# Editing a minibinder against a 2Fe-2S protein

The target is a 2Fe-2S iron-sulfur cluster binding domain-containing protein from Paraburkholderia elongata, possibly a single domain of it: MSNINPIENQPHAESVLADVQTVASLVLTTREGLTHRLEARPGLSVMEIIRDAGIDELLALCGGSCSCATCHVYIDPEFEGRLGRMSDDENDLLDAASNRKANSRLSCQLLFRDELEGLKVTIAQD

The starting design is a 76-residue minibinder: DFLLYLLNKREFKSSPMKQYGNIAKKYVKAKRKYRNGKSTGKKAEFFKRVLERIVELHPPYDKYIIMIRRILRILQ

Computed backbone of the complex, before any changes:
């Protein structure tokens, strides 16, 4: 009898765990130093992920149209090689920010991708 | 320039207003370069659009928004 078939040994949970693994995440640090692990889906911007989680500290007043610097964040340098190139418009807005650092980005300009799993993001001081 | 002097004297203390003041200074400087023939005006147009959007997002009676609208009108 064999349902020797390793199906009984195949972990049903492994398939389910793979489904759970489709829930990517990023790690947000607020200005107060609190960390939040947020669910992230590829195709959303980092700003959208943070706002969808209800974190009002990130103002994002322009809604992501690259028209303000209120979505300013710092990206952990570990991820710098995986970020897309900064546009001239983003660079110009960040130059207007009083707290710009080498790892500054506008979170509305960063589309989440699987390569960014576990992305560490800090809301910029203001 | 007179507009930069006014912007530097005004104290923008709260988070979005501090950023907006910095953007307004960038606009004034970029517009000056364009009018002096030292740029194509692309940055001035970009910052103009940014400031126009900021004005749309805020109450028109806000003192900082009034200042920004005045700058947009003067440098039109």
């Amino acid at each position: 009898m064999s349902n020797i078939n390793p199906i009984e040994n195949q972990p049903h949970a492994e398939s389910v765990l793979a489904d759970v693994q489709t829930v990517a995440s990023l790690v947000l640090t607020t200005r107060e130093g609190l960390t939040h692990r947020l669910e992230a889906r590829p195709g959303l911007s980092v700003m959208e992920i943070i706002r969808d989680a209800g974190i009002d500290e990130l103002l994002a007043l322009c809604g992501g149209s690259c028209s303000c610097a209120t979505c300013h964040v710092y990206i952990d340098p570990e991820f710098e090689g995986r970020l897309g190139r900064m546009s001239d418009d983003e660079n110009d807005l960040l130059d207007a920010a009083s707290n710009r650092k080498a790892n500054s980005r506008l979170s509305c300009q960063l589309l989440f991708r699987d390569e960014l799993e576990g992305l560490k993001v800090t809301i910029a001081q203001d | 320039d007179f507009l930069l002097y006014l912007l530097n004297k005004r104290e923008f203390k709260s988070s979005p207003m501090k950023q907006y003041g910095n953007i307004a200074k960038k606009y004034v400087k970029a517009k000056r370069k364009y009018r002096n023939g030292k740029s194509t005006g692309k940055k001035a147009e970009f910052f103009k659009r940014v400031l126009e959007r900021i004005v749309e997002l805020h109450p028109p009676y806000d003192k900082y928004i009034i200042m920004i609208r005045r700058i947009l009108r003067i440098l039109q």

The target site joins a loop, Cys66 to Ala69, to a helical stretch where Asp88, Asp89, Asp92 and Asp95 lie among the nonpolar Leu93 and Ala96. The binder faces it with helices 2 and 3. All structures and changes in binding here are predictions, not measurements.

## Helices 2 and 3 across the site

Gln19Phe/Lys38Glu/Lys43Arg scores below the starting design, which is the running best. On helix 2, Gln19 only grazes target Ala69 and Ala96 to Ser98. On helix 3, Lys43 forms a salt bridge with target Asp92, while Lys38, in a loop, has no lasting contact. The variant cannot be placed reliably, so contacts do not identify the cause.

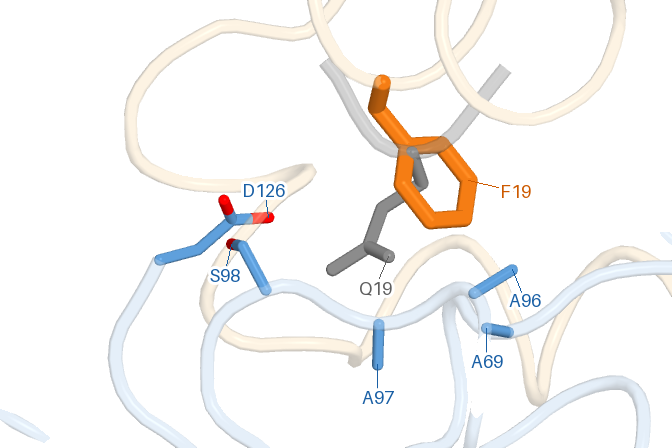
Gln19Phe is overlaid on the earlier pose near target Ala69 and Ala96 to Ser98, with the old side chain gray, the new one orange and target residues blue. The close-ups each come from a single predicted structure, whose polar contacts are dashed; the discussion ignores those that don't recur across predictions.

Val50Ile/Leu57Ile also scores below the running best. These helix 3 positions originally touch target Ser67 and Leu93 (Val50) and Cys62 (Leu57). Both stay hydrophobic, yet the pose becomes uncertain, so size or branching may matter.

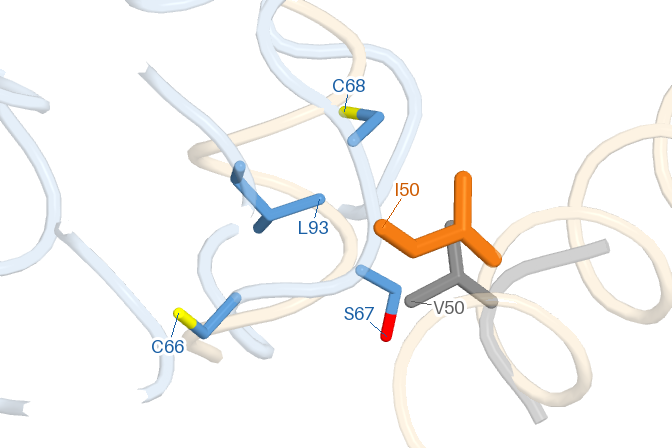
Val50Ile is overlaid on the earlier pose beside target Ser67 and Leu93.

With Lys43Glu/Phe47Tyr/Arg53Met, the design scores below the running best. Phe47 had rested against target Asp92, and Arg53 against target Ser67. No dependable pose emerges, but swapping the Lys43 salt bridge for a like charge near Asp92 plausibly causes repulsion.

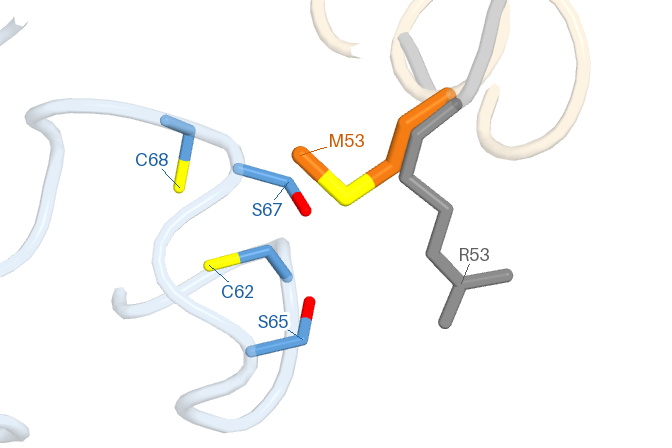
Arg53Met is overlaid on the earlier pose near target Cys62, Ser65, Ser67 and Cys68.

Lys18Trp/Lys43Met/Phe46Leu scores below the running best. Lys18 merely brushed target Ser98 and Asp126. Met43 cannot form a salt bridge, and leucine is smaller than the Phe46 ring that covered target Asp89, Asp92 and Leu93. Either loss might explain the unsettled pose.

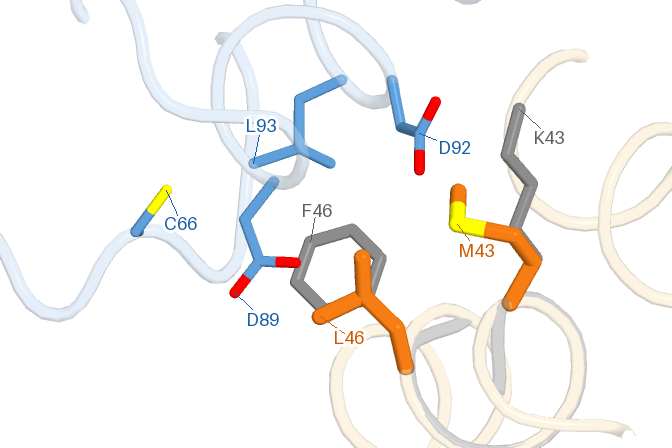
Phe46Leu and Lys43Met are overlaid on the earlier pose by target Asp89, Asp92 and Leu93.

Gln19Phe/Glu52Asp/Tyr64Asp scores far above the running best and replaces it. Where glutamine hardly reached the target, Phe19 nestles against Cys68, Ala69, Leu93 and Ala96, a largely nonpolar patch suited to an aromatic ring. Binder Ile23 now meets target Ala96 and Lys26 gains a salt bridge to target Asp95, while Pro16 loses target Leu61 and Phe46 loses target Asp92.

Positions 52 and 64 make no steady contact before or after, so Phe19 is the likeliest contributor. It also appeared in the first variant, however, so its effect seems to depend on the accompanying edits.

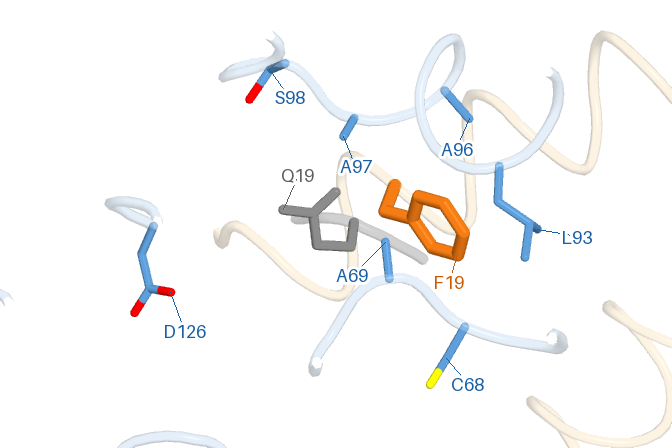
Gln19Phe is shown with target Cys68, Ala69, Leu93 and Ala96.

## Helix 3 and the acidic stretch

Ser15Phe/Phe46Lys/Leu57Lys scores far below the running best. Ser15 had touched target Asp126, and Leu57 target Leu61. The complex is no longer modelled with confidence. Despite the nearby aspartates, lysine may be a poor substitute for the Phe46 ring against target Leu93.

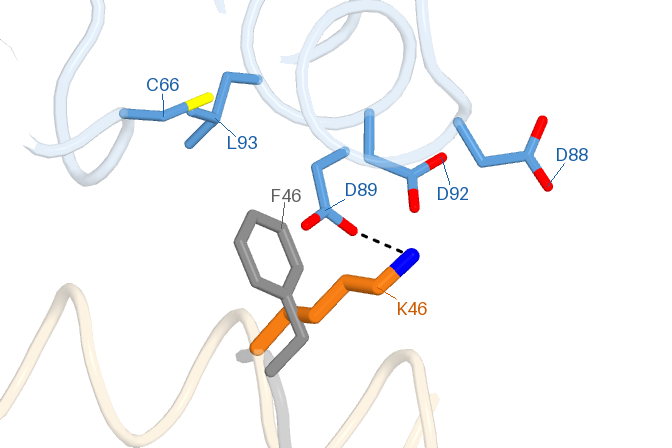
Phe46Lys is shown near target Asp89, Asp92 and Leu93.

Ser15Gly/Lys43Arg/Arg53Asn scores above the running best, and these edits carry forward. Lys43 bridged only to target Asp92. Arg43 forms salt bridges with both Asp89 and Asp92, leans on Asp88 and hydrogen-bonds to its backbone. A broad guanidinium group suits such clustered acids and probably drives the gain, though it is not tested alone. Gly15 gives up target Asp126, and Asn53 only skims target Ser67.

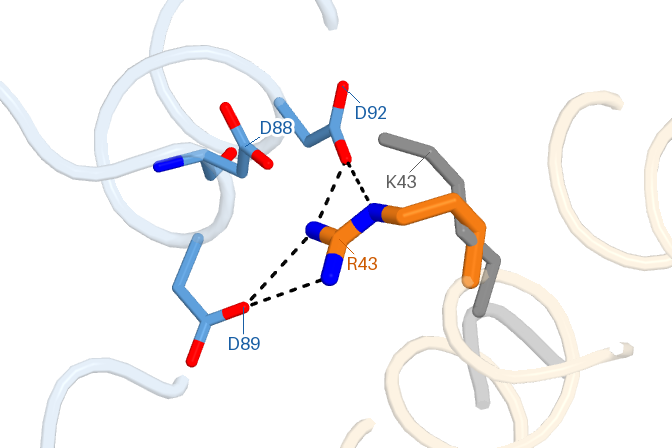
Lys43Arg is shown with target Asp88, Asp89 and Asp92.

## The periphery and position 46

Arg10His/Leu57Ala scores above the running best and takes its place. Neither position, one in a loop and one on helix 3, holds a steady target contact just before or after the edit. The contacts leave this gain unexplained.

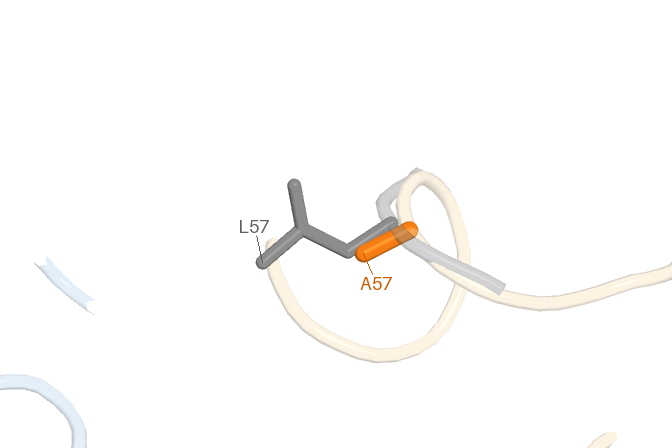
Leu57Ala is shown with no target residue close enough to draw.

Tyr34Lys/Phe46Tyr/Arg70Glu scores about level with the running best and is not kept. Tyr46 retains the ring's contacts with target Asp89 and Leu93 and adds a hydrogen bond to the backbone of target Cys66. Binder Lys26 loses target Ala96 but gains a salt bridge to Asp92, and positions 34 and 70 stay off the interface. The new polar contacts bring no net benefit here.

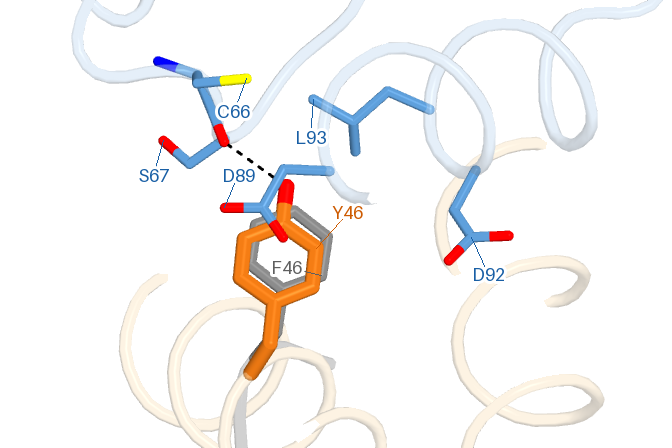
Phe46Tyr is shown with target Cys66, Asp89 and Leu93.

## The nonpolar contacts of both helices

Tyr20His/Ile23Tyr/Phe46Lys scores far below the running best, with no trustworthy pose. Tyr20 had lightly touched target Ser67 and Cys68. Tyrosine may be too bulky where Ile23 met target Ala96, and Lys46 again removes the ring from target Leu93.

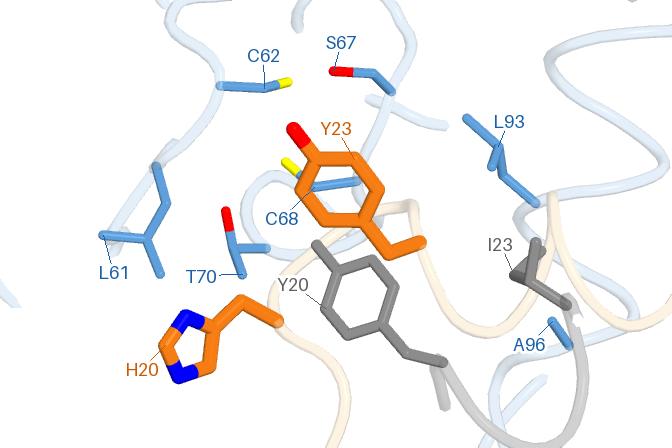
Tyr20His and Ile23Tyr are overlaid on the earlier pose near target Ser67, Cys68, Leu93 and Ala96.

For Phe19Arg/Phe46Pro/Phe47Asn, the design scores far below the running best. The rings that covered the target's nonpolar patch, Asp89 and Asp92 all disappear, and so does a defined pose. Arginine brings charge to a nonpolar surface and proline may disrupt helix 3, but their effects cannot be separated.

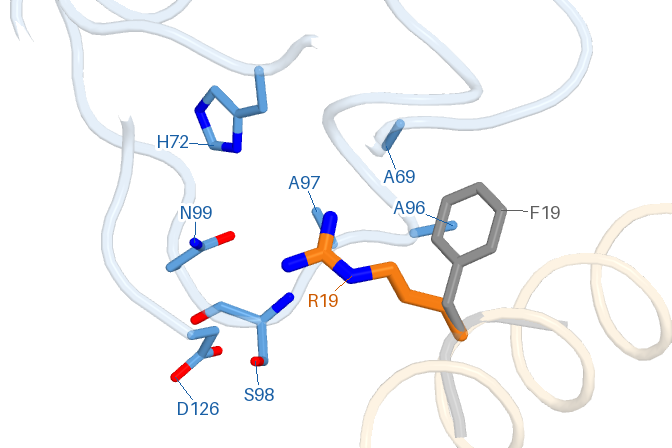
Phe19Arg is overlaid on the earlier pose near target Ala69 and Ala96 to Asn99.

Ile23Phe/Phe47Lys scores far below the running best and cannot be positioned reliably. A ring at 23 may crowd target Ala96. Lys47 could in principle pair with target Asp92, but it lacks the flat surface that Phe47 laid there.

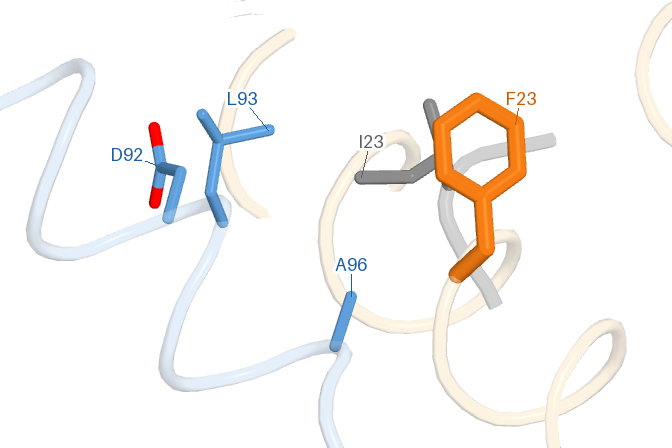
Ile23Phe is overlaid on the earlier pose by target Asp92, Leu93 and Ala96.

Ile23Leu/Arg43Pro/Phe47Ala likewise scores far below the running best. Leu23 is a modest change beside target Ala96. Proline, however, cannot reproduce the salt bridges of Arg43, and alanine removes the ring next to target Asp92. These losses probably account for the uncertain placement.

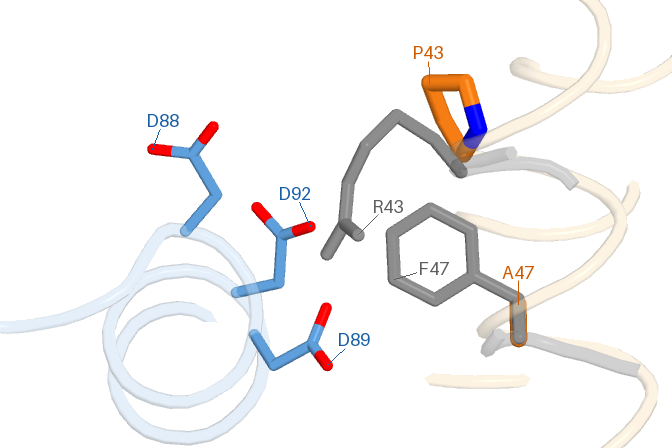
Arg43Pro and Phe47Ala are shown near target Asp88, Asp89 and Asp92.

## The nonpolar patch, the loop and the aspartates

Gly15Ser/Phe19Thr/Arg43Lys scores far below the running best. The pose shifts, and of the patch that Phe19 covered, Thr19 reaches only target Ala96. Lys43 keeps just the bridge to target Asp92. Ser15 hydrogen-bonds to target Asp126, Asn53 does so to Ser67, and Val50 reaches Leu93, but these gains apparently cannot compensate.

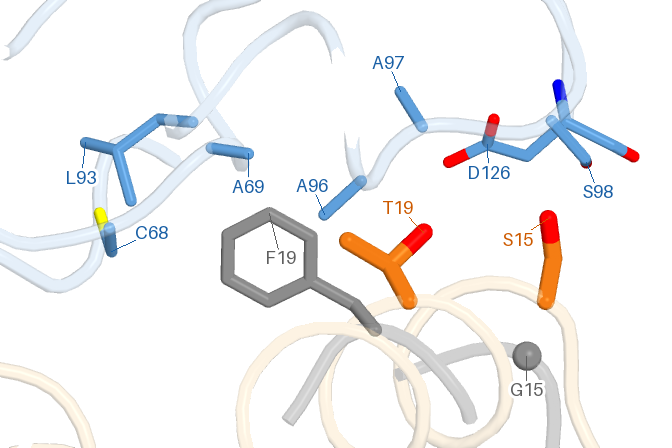
Phe19Thr and Gly15Ser are shown with target Cys68, Ala69, Leu93, Ala96 and Asp126.

Tyr20His/Ile23Leu/Asn53Met scores far below the running best. His20 loses the light touch on the target loop, Leu23 still meets target Ala96, and Met53 settles against target Ser67. Binder Val50 gains target Leu93. The unedited Arg43 lets go of target Asp88 and Asp89, which may be the real cost.

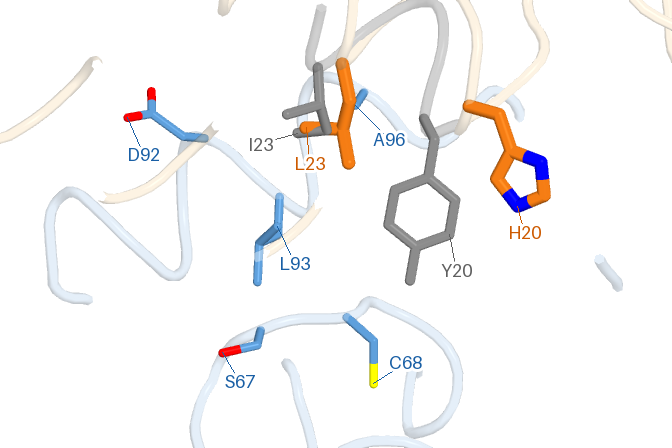
Ile23Leu and Tyr20His are shown near target Ser67, Cys68, Leu93 and Ala96.

Though chemically mild, Tyr20Phe/Phe46Met scores far below the running best. Phe20 grazes target Leu61 instead of Ser67 and Cys68. Met46 keeps target Asp89 and Leu93 and adds Asp92, but Arg43 again loses Asp88 and Asp89. Either the Tyr20 hydroxyl or the rigid Phe46 ring may help hold the binder in register.

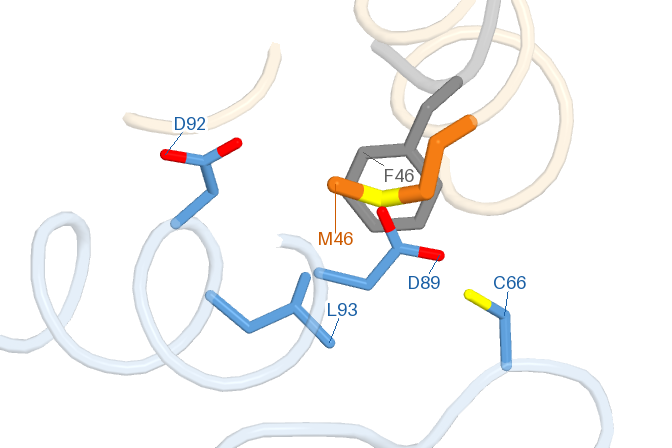
Phe46Met is shown with target Asp89, Asp92 and Leu93.

Phe19Tyr/Asn22Met/Arg43Lys scores far below the running best. Tyr19 hydrogen-bonds to the backbone of target Leu93 and touches Ala69, Ala96 and Ala97, but leaves Cys68. Met22 still lies against target Ala96, without the backbone hydrogen bond of Asn22. Lys43 holds only target Asp92, while Val50 gains target Leu93. Each edit sacrifices something, so all may contribute.

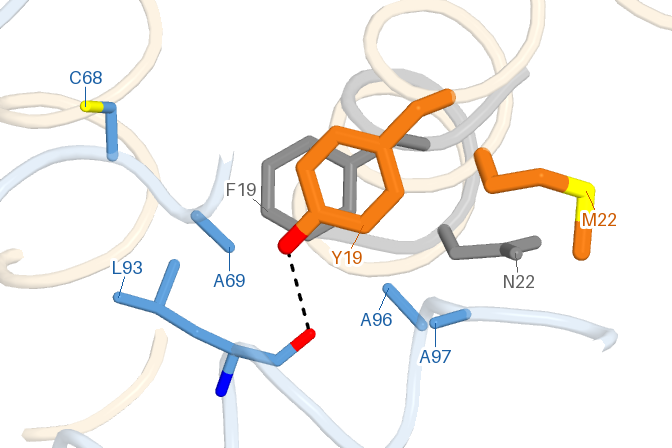
Phe19Tyr and Asn22Met are shown with target Cys68, Ala69, Leu93, Ala96 and Ala97.

Phe46Tyr/Asn53Tyr scores far below the running best. Tyr46 again bonds to the backbone of target Cys66, and Tyr53 reaches target Cys62 instead of skimming Ser67. Binder Lys26 loses target Ala96, and Arg43 loses its hydrogen bond to target Asp88. Since an earlier variant tolerated Tyr46, the bulky Tyr53 is the stronger suspect.

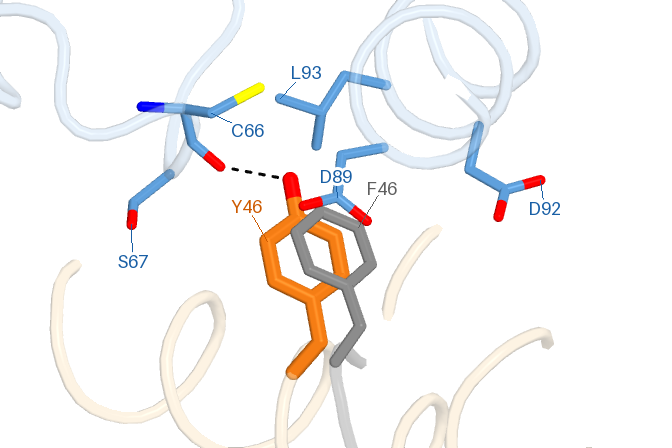
Phe46Tyr is shown with target Cys66, Ser67, Asp89 and Leu93.

## The whole interface

The best design carries Arg10His/Ser15Gly/Gln19Phe/Lys43Arg/Glu52Asp/Arg53Asn/Leu57Ala/Tyr64Asp. It scores far above the start, and its interface is predicted with confidence.

Its sequence is: DFLLYLLNKHEFKSGPMKFYGNIAKKYVKAKRKYRNGKSTGKRAEFFKRVLDNIVEAHPPYDKDIIMIRRILRILQ

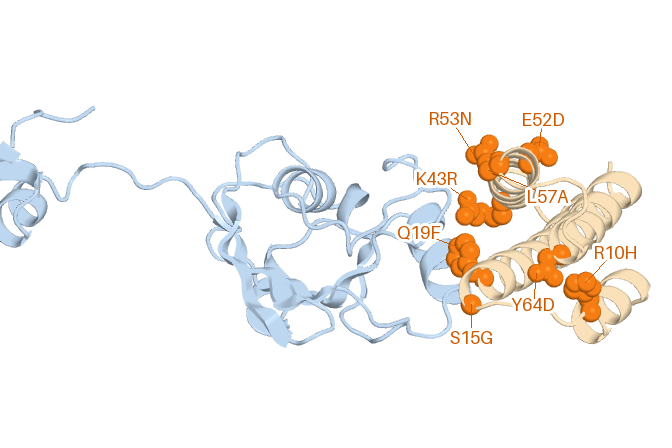
The final complex has the target in pale blue and the binder in pale orange, with side chains that differ from the start as orange spheres.

On helix 2, the predictions favor phenylalanine at 19 to cover target Cys68, Ala69, Leu93 and Ala96. Beside it, Asn22 bonds to the backbone of target Ala96, Ile23 rests against that residue, and Lys26 pairs with target Asp95. On helix 3, they favor arginine at 43 to span target Asp88, Asp89 and Asp92, an aromatic ring at 46 over target Asp89 and Leu93, phenylalanine at 47 against target Asp92, and a compact valine at 50 by target Ser67.

Most edits come in groups, so the cautions are inferences. The predictions disfavor proline in helix 3, an acidic or neutral residue at 43, charged or small replacements for the interface phenylalanines, rings at 23 or 53, and replacing Tyr20. An added hydrogen bond or contact does not appear worthwhile if it disturbs the fit of Phe19 or the reach of Arg43.